Mutating a nanobody against a phage coil-containing protein

The target was a coil-containing protein from unclassified Caudoviricetes, possibly a single domain of it: MSNEMTVKQATSLIQEKKAQVARMTSIFRAAKDDLALVQAATNSMIESGEIDLDAMEAIHNKAEQLKEVFAQITLETSMD

The starting nanobody, numbered sequentially along its chain, was: EVQLVESGGGLVQAGGSLRLSCVASGITIKGHFLAWYRQPPGNERDWVATIISKYAAYADSVKGRFTVSRDNAKNTLYLQMNSLEPEDTATYYCWDSNSQIWGQGTLVTVSS

Folding the sequences together gives this model.
Amino acid sequence: MSNEMTVKQATSLIQEKKAQVARMTSIFRAAKDDLALVQAATNSMIESGEIDLDAMEAIHNKAEQLKEVFAQITLETSMD
Amino acid sequence: EVQLVESGGGLVQAGGSLRLSCVASGITIKGHFLAWYRQPPGNERDWVATIISKYAAYADSVKGRFTVSRDNAKNTLYLQMNSLEPEDTATYYCWDSNSQIWGQGTLVTVSS
């Protein structure tokens, strides 16, 4: 007698994995685009010699958000 | 309740201008990465512009014609669209990257 996963269960698992990959891809794309603007903003501040405190706050908040995102990804990939 | 609400869309002839607004409630947008995206009919959602503080980046297709800005006191993001072309026809969405919240969208139709 078989303990094999049914075709229905396997199909459901495949769809779940596809959704997970799509979510992770979207997260990395958004992070990449935001960091490109961080580079542009910091380069501008370095070149001008002026500090934009609102931009620095935005950069700090983004850094905190990304730390939380990467911590969650690490947890998900290490539980197996 | 946390919401982003876009407004200002409508029908405009090619060469015309529109100004879109995105009002946030339930969150404060100061210190957030904010963006505009658009979804042309039958197509995927495309990036238009992103702003932090006074710094902005634009898609090549809108550079020089569109200007993104913000008013932190009004908790509002703006998109000024000039020299509109039929290819700019889309539903425009406001996006707060930090909160990962989308607005419901506002339709812009540019007729030739």

All structures and binding effects here were computed, not measured, and may be mistaken.

1. With the starting nanobody as the template, we began in CDR3, mutating Ser97 to Tyr. The serine hydrogen-bonded to the target's Asp34 and Lys62 and, through its backbone, to Gln65. Computed binding went down sharply. No reliable bound structure emerged, so we could only infer that a bulky ring did not fit where a small hydroxyl had served.

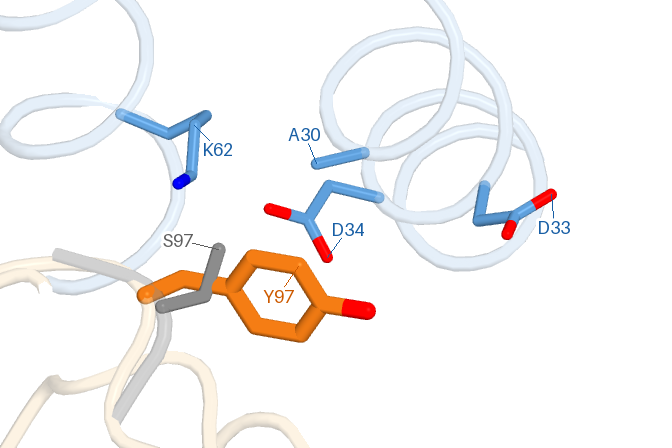
Ser97 to Tyr, overlaid on the template's pose near target Ala30, Asp33, Asp34 and Lys62, with the old side chain gray, the new one orange and the target's residues blue. Each close-up shows one of several predicted models, with close polar atoms joined by dashes; the text follows the consensus of the predictions, so the two can differ.

2. In CDR2, the mutation was Ile52 to Phe, at a residue that rested against the target's Leu37 and Ala58. Computed binding stayed about level, and we kept the template. The ring also reached the target's Val38, Ala41, Ala55 and Ile59, while the nanobody's Lys30 lost its salt bridge to target Asp54. The hydrophobic patch apparently had room for a larger side chain, but filling it brought no net gain.

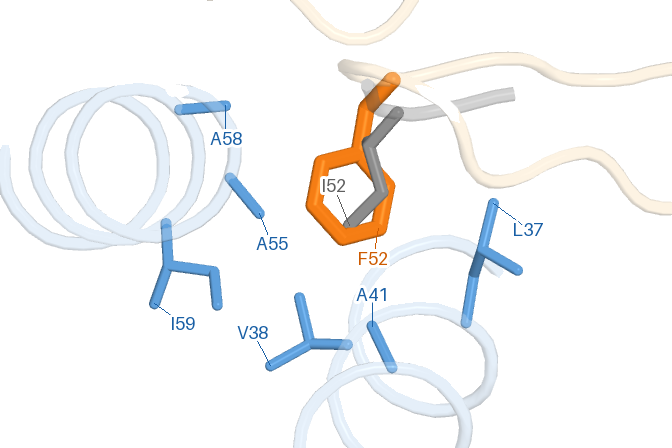
Ile52 to Phe, with target Leu37, Val38, Ala41, Ala55, Ala58 and Ile59.

3. The next variant combined Ser53 to Ala with Ser97 to Ala. Ser53, in CDR2, hydrogen-bonded to the target's Asp52 and lay against its Asp54 and Ala55, while Ser97 bonded to Asp34, Lys62 and Gln65. Down went computed binding, by a large margin, and the complex could not be modelled with confidence. Losing the hydroxyls was a plausible cause, though we could not divide the blame between them.

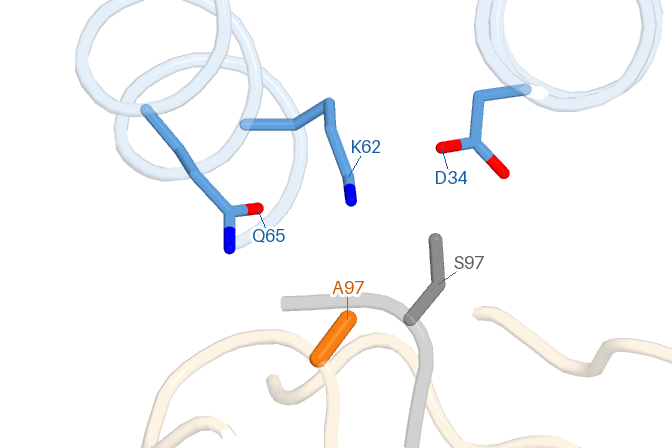
Ser97 to Ala, with target Asp34, Lys62 and Gln65.

4. We then paired Ser53 to Ala with Ser97 to Leu, again replacing the serines that bonded to the target's Asp52 and to its Asp34 and Lys62. Computed binding again went far down, without a dependable pose. Leucine offered more hydrophobic surface than alanine, but its side chain was equally unable to hydrogen-bond to charged neighbours. Here too, either mutation might have contributed.

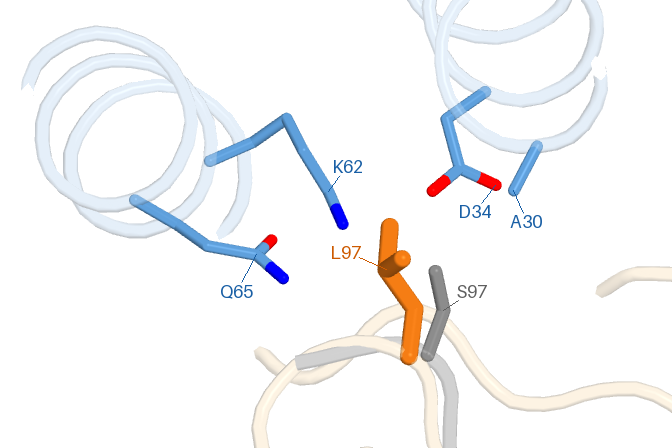
Ser97 to Leu, overlaid on the template's pose near target Ala30, Asp34, Lys62 and Gln65.

5. One position along CDR3 came Asn98 to Asp. The asparagine made a backbone hydrogen bond to the target's Gln65. Computed binding went up, and this variant became the template. Asp98 kept that bond and added a salt bridge to target Lys62, the likely source of the gain, since it supplied a complementary charge with almost no change in size.

Other contacts shifted too. The nanobody's framework residues Tyr37 and Trp47 met target Asp33, by a hydrogen bond and by packing respectively, and its Tyr55 reached target Met45. In CDR1, Lys30 lost its salt bridges to target Asp54 and Glu57, and Gly31 its backbone bond to Asn61.

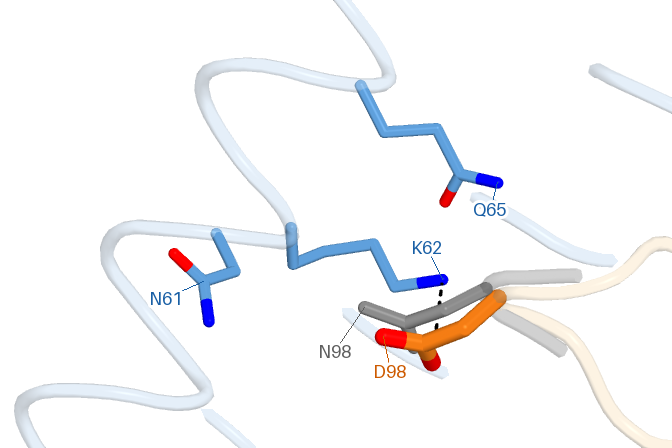
Asn98 to Asp, with target Asn61, Lys62 and Gln65.

6. Next door, we mutated Ser99 to Glu, at a CDR3 position that only grazed the target's Gln65. This time computed binding went down. The glutamate remained just as peripheral and found no charged partner, so the contacts did not explain the loss.

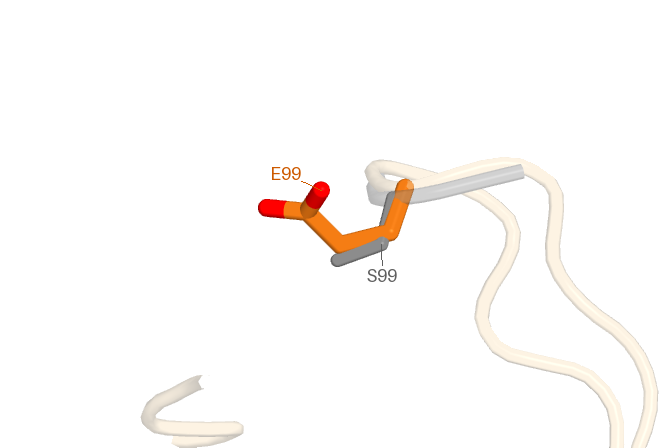
Ser99 to Glu, with no target residue near enough to be drawn.

7. Two CDR2 mutations came together, Ser53 to Asp and Ala57 to Arg. The serine hydrogen-bonded to the target's Asp52 and touched its Ala55, whereas the alanine scarcely reached Leu37. With the pair, computed binding went up, and both entered the template.

Arg57 lay along the target's Ala36, Leu37 and Ala40, a reminder that arginine's long stem can pack against nonpolar surface. Asp53 still touched target Ala55, but gave up the hydrogen bond and sat close to the like charges of Asp52 and Asp54. The new packing may have outweighed that repulsion, but neither mutation was tested alone.

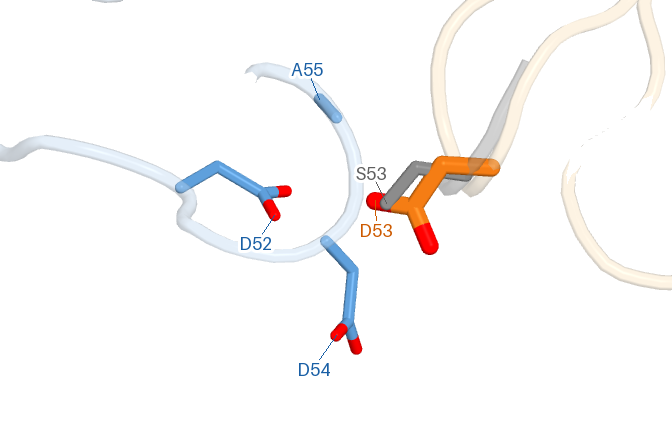
Ser53 to Asp, with target Asp52, Asp54 and Ala55.

8. Still in CDR2, we tried Tyr55 to Arg. The tyrosine spread across the target's Ala41, Ser44, Met45, Asp52 and Ala55. The result was a steep drop in computed binding, with no trustworthy placement of the nanobody. Arginine might have paired with Asp52, but a flexible, charged chain was probably a poor substitute for a broad ring on this largely uncharged surface.

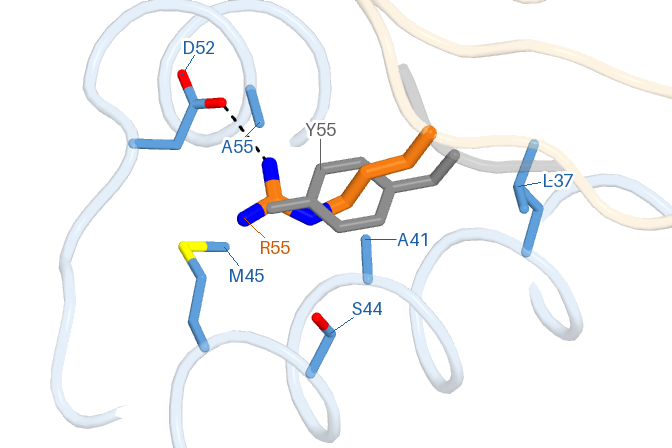
Tyr55 to Arg, with target Leu37, Ala41, Ser44, Met45, Asp52 and Ala55.

9. This variant carried Phe33 to Met in CDR1 and Ile51 to Lys in CDR2. Phe33 nestled among the target's Asp34, Leu37, Val38, Ala58, Ile59 and Lys62, while Ile51 only brushed Leu37. Computed binding went down heavily, leaving the pose uncertain. Methionine may have filled the ring's site poorly, or lysine may have unsettled a position that usually faces the nanobody's core.

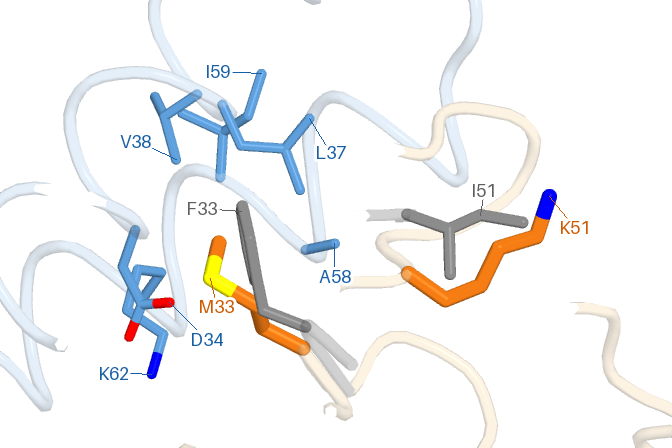
Phe33 to Met and Ile51 to Lys, with target Asp34, Leu37, Val38, Ala58, Ile59 and Lys62.

10. We also made Ile51 to Pro by itself, replacing a residue in only marginal contact with the target's Leu37. Computed binding fell a long way, and no convincing complex was found. So slight a contact could hardly account for this. More likely proline, which restricts the backbone and lacks an amide hydrogen, distorted the strand supporting CDR2.

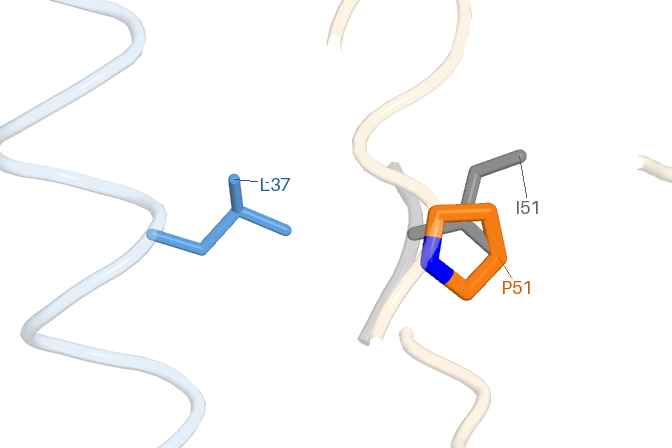
Ile51 to Pro, overlaid on the template's pose near target Leu37.

11. Returning to the ring that covered the target's Ala41, Ser44, Met45, Asp52 and Ala55, we mutated Tyr55 to Ser. Computed binding went down greatly, and the binding mode was left unresolved. Serine retained a hydroxyl but had none of tyrosine's reach or breadth. Taken with the arginine variant, this suggested that the ring's packing mattered.

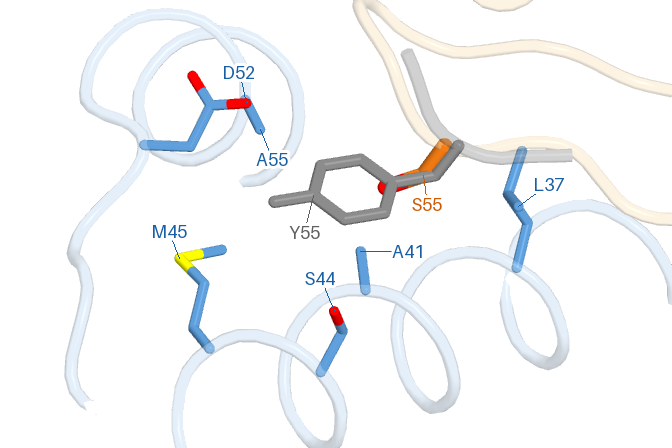
Tyr55 to Ser, with target Leu37, Ala41, Ser44, Met45, Asp52 and Ala55.

12. In CDR1, Phe33 to Thr replaced the residue seated against the target's Leu37, Val38, Ala58 and Ile59, with Asp34 and Lys62 alongside. A large fall in computed binding followed, again without a credible structure. Threonine, short and partly polar, presumably could not cover the hydrophobic site as phenylalanine had.

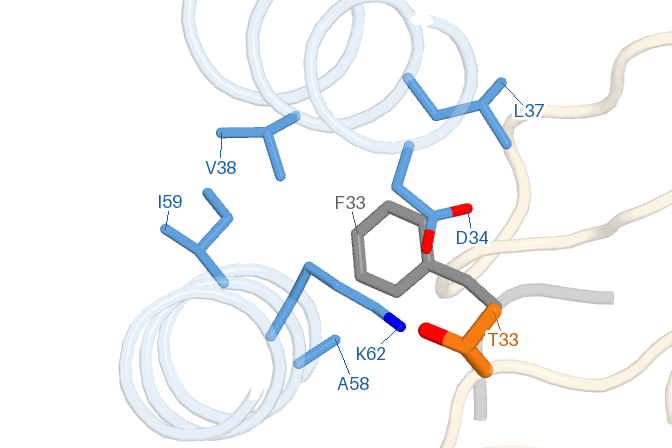
Phe33 to Thr, with target Asp34, Leu37, Val38, Ala58, Ile59 and Lys62.

13. We next combined Asp53 to Thr with Ser97 to His. The aspartate touched the target's Ala55 beside its acidic Asp52 and Asp54, and the serine bonded to Asp34, Lys62 and Gln65. Computed binding went down markedly.

Thr53 looked comfortable, hydrogen-bonding to target Asp52 and packing against Asp54 and Ala55. His97, however, kept only the bond to Asp34. The nanobody's Tyr37 and Trp47 also lost hold of target Asp33, and its Phe33 lost Ile59. The larger histidine may have displaced the nanobody, in keeping with the tyrosine variant at 97, although this pair did not isolate it.

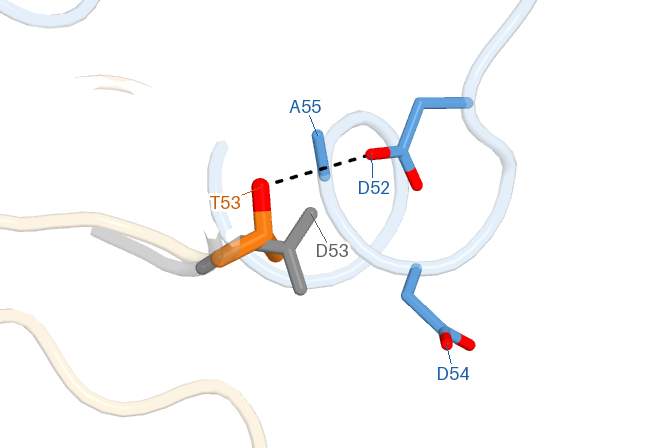
Asp53 to Thr, with target Asp52, Asp54 and Ala55.

14. Further along CDR3, the mutation was Gln100 to Phe, where the glutamine leaned on the target's Ile27. Computed binding went up, and we adopted the variant as the template. The ring kept Ile27 and extended to the target's Gln65 and Val69, probably burying hydrophobic surface that the polar glutamine had left uncovered. Nearby, the nanobody's Ser97 now bonded to target Lys62 through its backbone instead of its side chain.

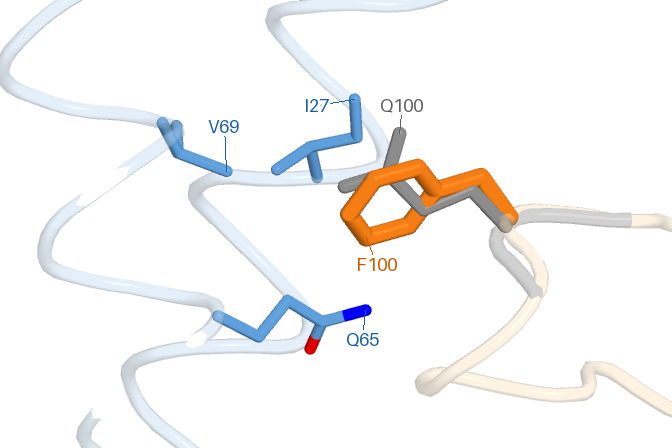
Gln100 to Phe, with target Ile27, Gln65 and Val69.

15. Then came Asp53 to Ser together with Phe100 to Leu. Asp53 sat on the target's Ala55 near its Asp52 and Asp54, and Phe100 spanned Ile27, Gln65 and Val69. For this pair, computed binding went down.

Ser53 recovered its hydrogen bond to target Asp52, and Ser97 its side-chain bond to Lys62, but Leu100 reached only Ile27. The nanobody's Tyr55 also lost target Met45, and its Trp102 lost a hydrogen bond to Ser26. Reduced packing at 100 was a reasonable explanation, though we could not exclude a cost from removing Asp53.

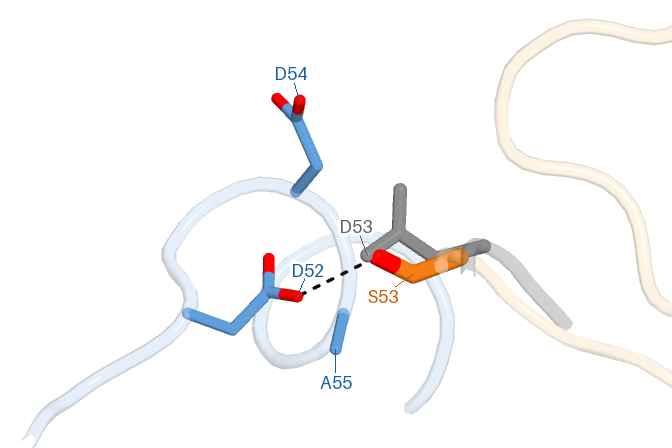
Asp53 to Ser, with target Asp52, Asp54 and Ala55.

16. At the base of CDR2, we made Ile51 to Leu, where the isoleucine just skimmed the target's Leu37. Computed binding was essentially unchanged, and the template stayed as it was. Leucine made the same faint contact. This fitted the idea that position 51 supported the loop, a job that a similar aliphatic residue could do.

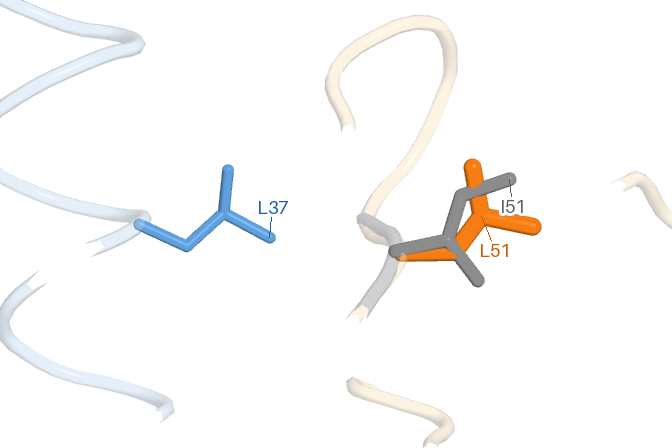
Ile51 to Leu, with target Leu37.

17. Another CDR2 pair was Ile52 to Ala and Tyr55 to Ile. Ile52 pressed against the target's Leu37 and Ala58, and Tyr55 covered its Ala41, Ser44, Met45, Asp52 and Ala55. Computed binding went down substantially. Ala52 was left with only a trace of contact to Leu37, Ile55 reached just Leu37 and Ala41, and the nanobody's Asp53 came away from target Ala55. Shrinking both side chains probably stripped too much packing from the loop, with the share of each unknown.

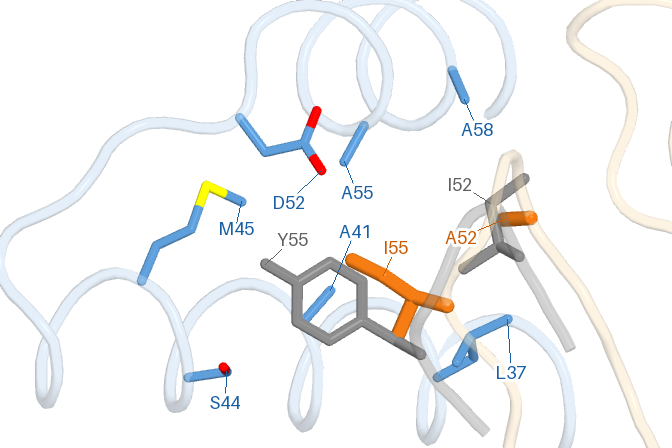
Ile52 to Ala and Tyr55 to Ile, with target Leu37, Ala41, Ser44, Met45, Asp52, Ala55 and Ala58.

18. Phe33 to Tyr added a hydroxyl to the CDR1 ring enclosed by the target's Asp34, Leu37, Val38, Ala58, Ile59 and Lys62. Small as the mutation was, computed binding went far down, and no pose could be trusted. The site perhaps had neither room nor a well-placed partner for the hydroxyl. With the threonine result, this suggested that it needed a closely fitting, nonpolar side chain.

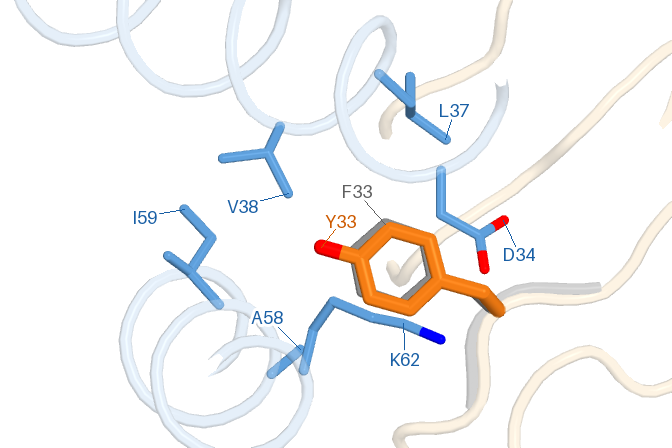
Phe33 to Tyr, with target Asp34, Leu37, Val38, Ala58, Ile59 and Lys62.

The best design overall was variant 14, carrying Ser53 to Asp, Ala57 to Arg, Asn98 to Asp and Gln100 to Phe. Its computed binding was far above that of the starting nanobody, although the modelled interface was only moderately certain.

Its sequence was: EVQLVESGGGLVQAGGSLRLSCVASGITIKGHFLAWYRQPPGNERDWVATIIDKYARYADSVKGRFTVSRDNAKNTLYLQMNSLEPEDTATYYCWDSDSFIWGQGTLVTVSS

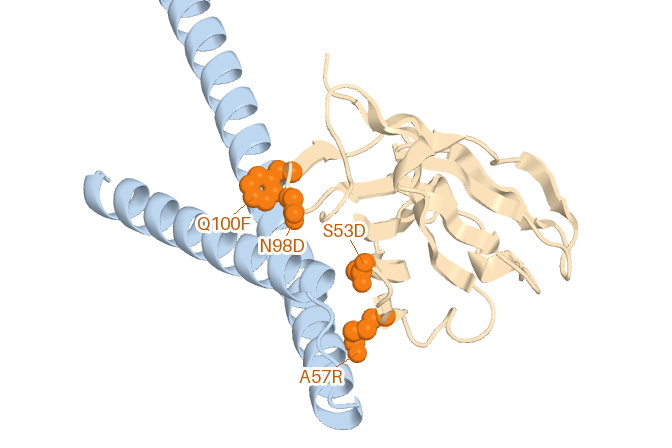
The final complex, with the target pale blue, the nanobody pale orange and the side chains that differ from the start as orange spheres.

So what did this target want? The predictions favored hydrophobic packing on its helices: the nanobody's Phe33 against Leu37, Val38, Ala58 and Ile59, isoleucine or phenylalanine at 52 beside it, Tyr55 over Ala41 and Met45, and Phe100 across Ile27 and Val69. Arg57, lying along target Leu37, was favored as a pair with Asp53, whose own value remained unsettled.

Among polar contacts, they favored a small serine at 97 bonding to target Asp34 and an aspartate at 98 pairing with Lys62. Other nanobody residues completed the modelled interface but were never mutated: Tyr37 and Trp47 at target Asp33, Glu44 in a salt bridge with Arg29, Thr50 on Leu37, and Trp95 and Trp102 around Ser26.

The predictions argued against replacing Phe33, even with tyrosine, and against giving up the ring at 55 or enlarging Ser97. They also disfavored glutamate at 99 and proline at 51, where isoleucine or leucine served about equally well.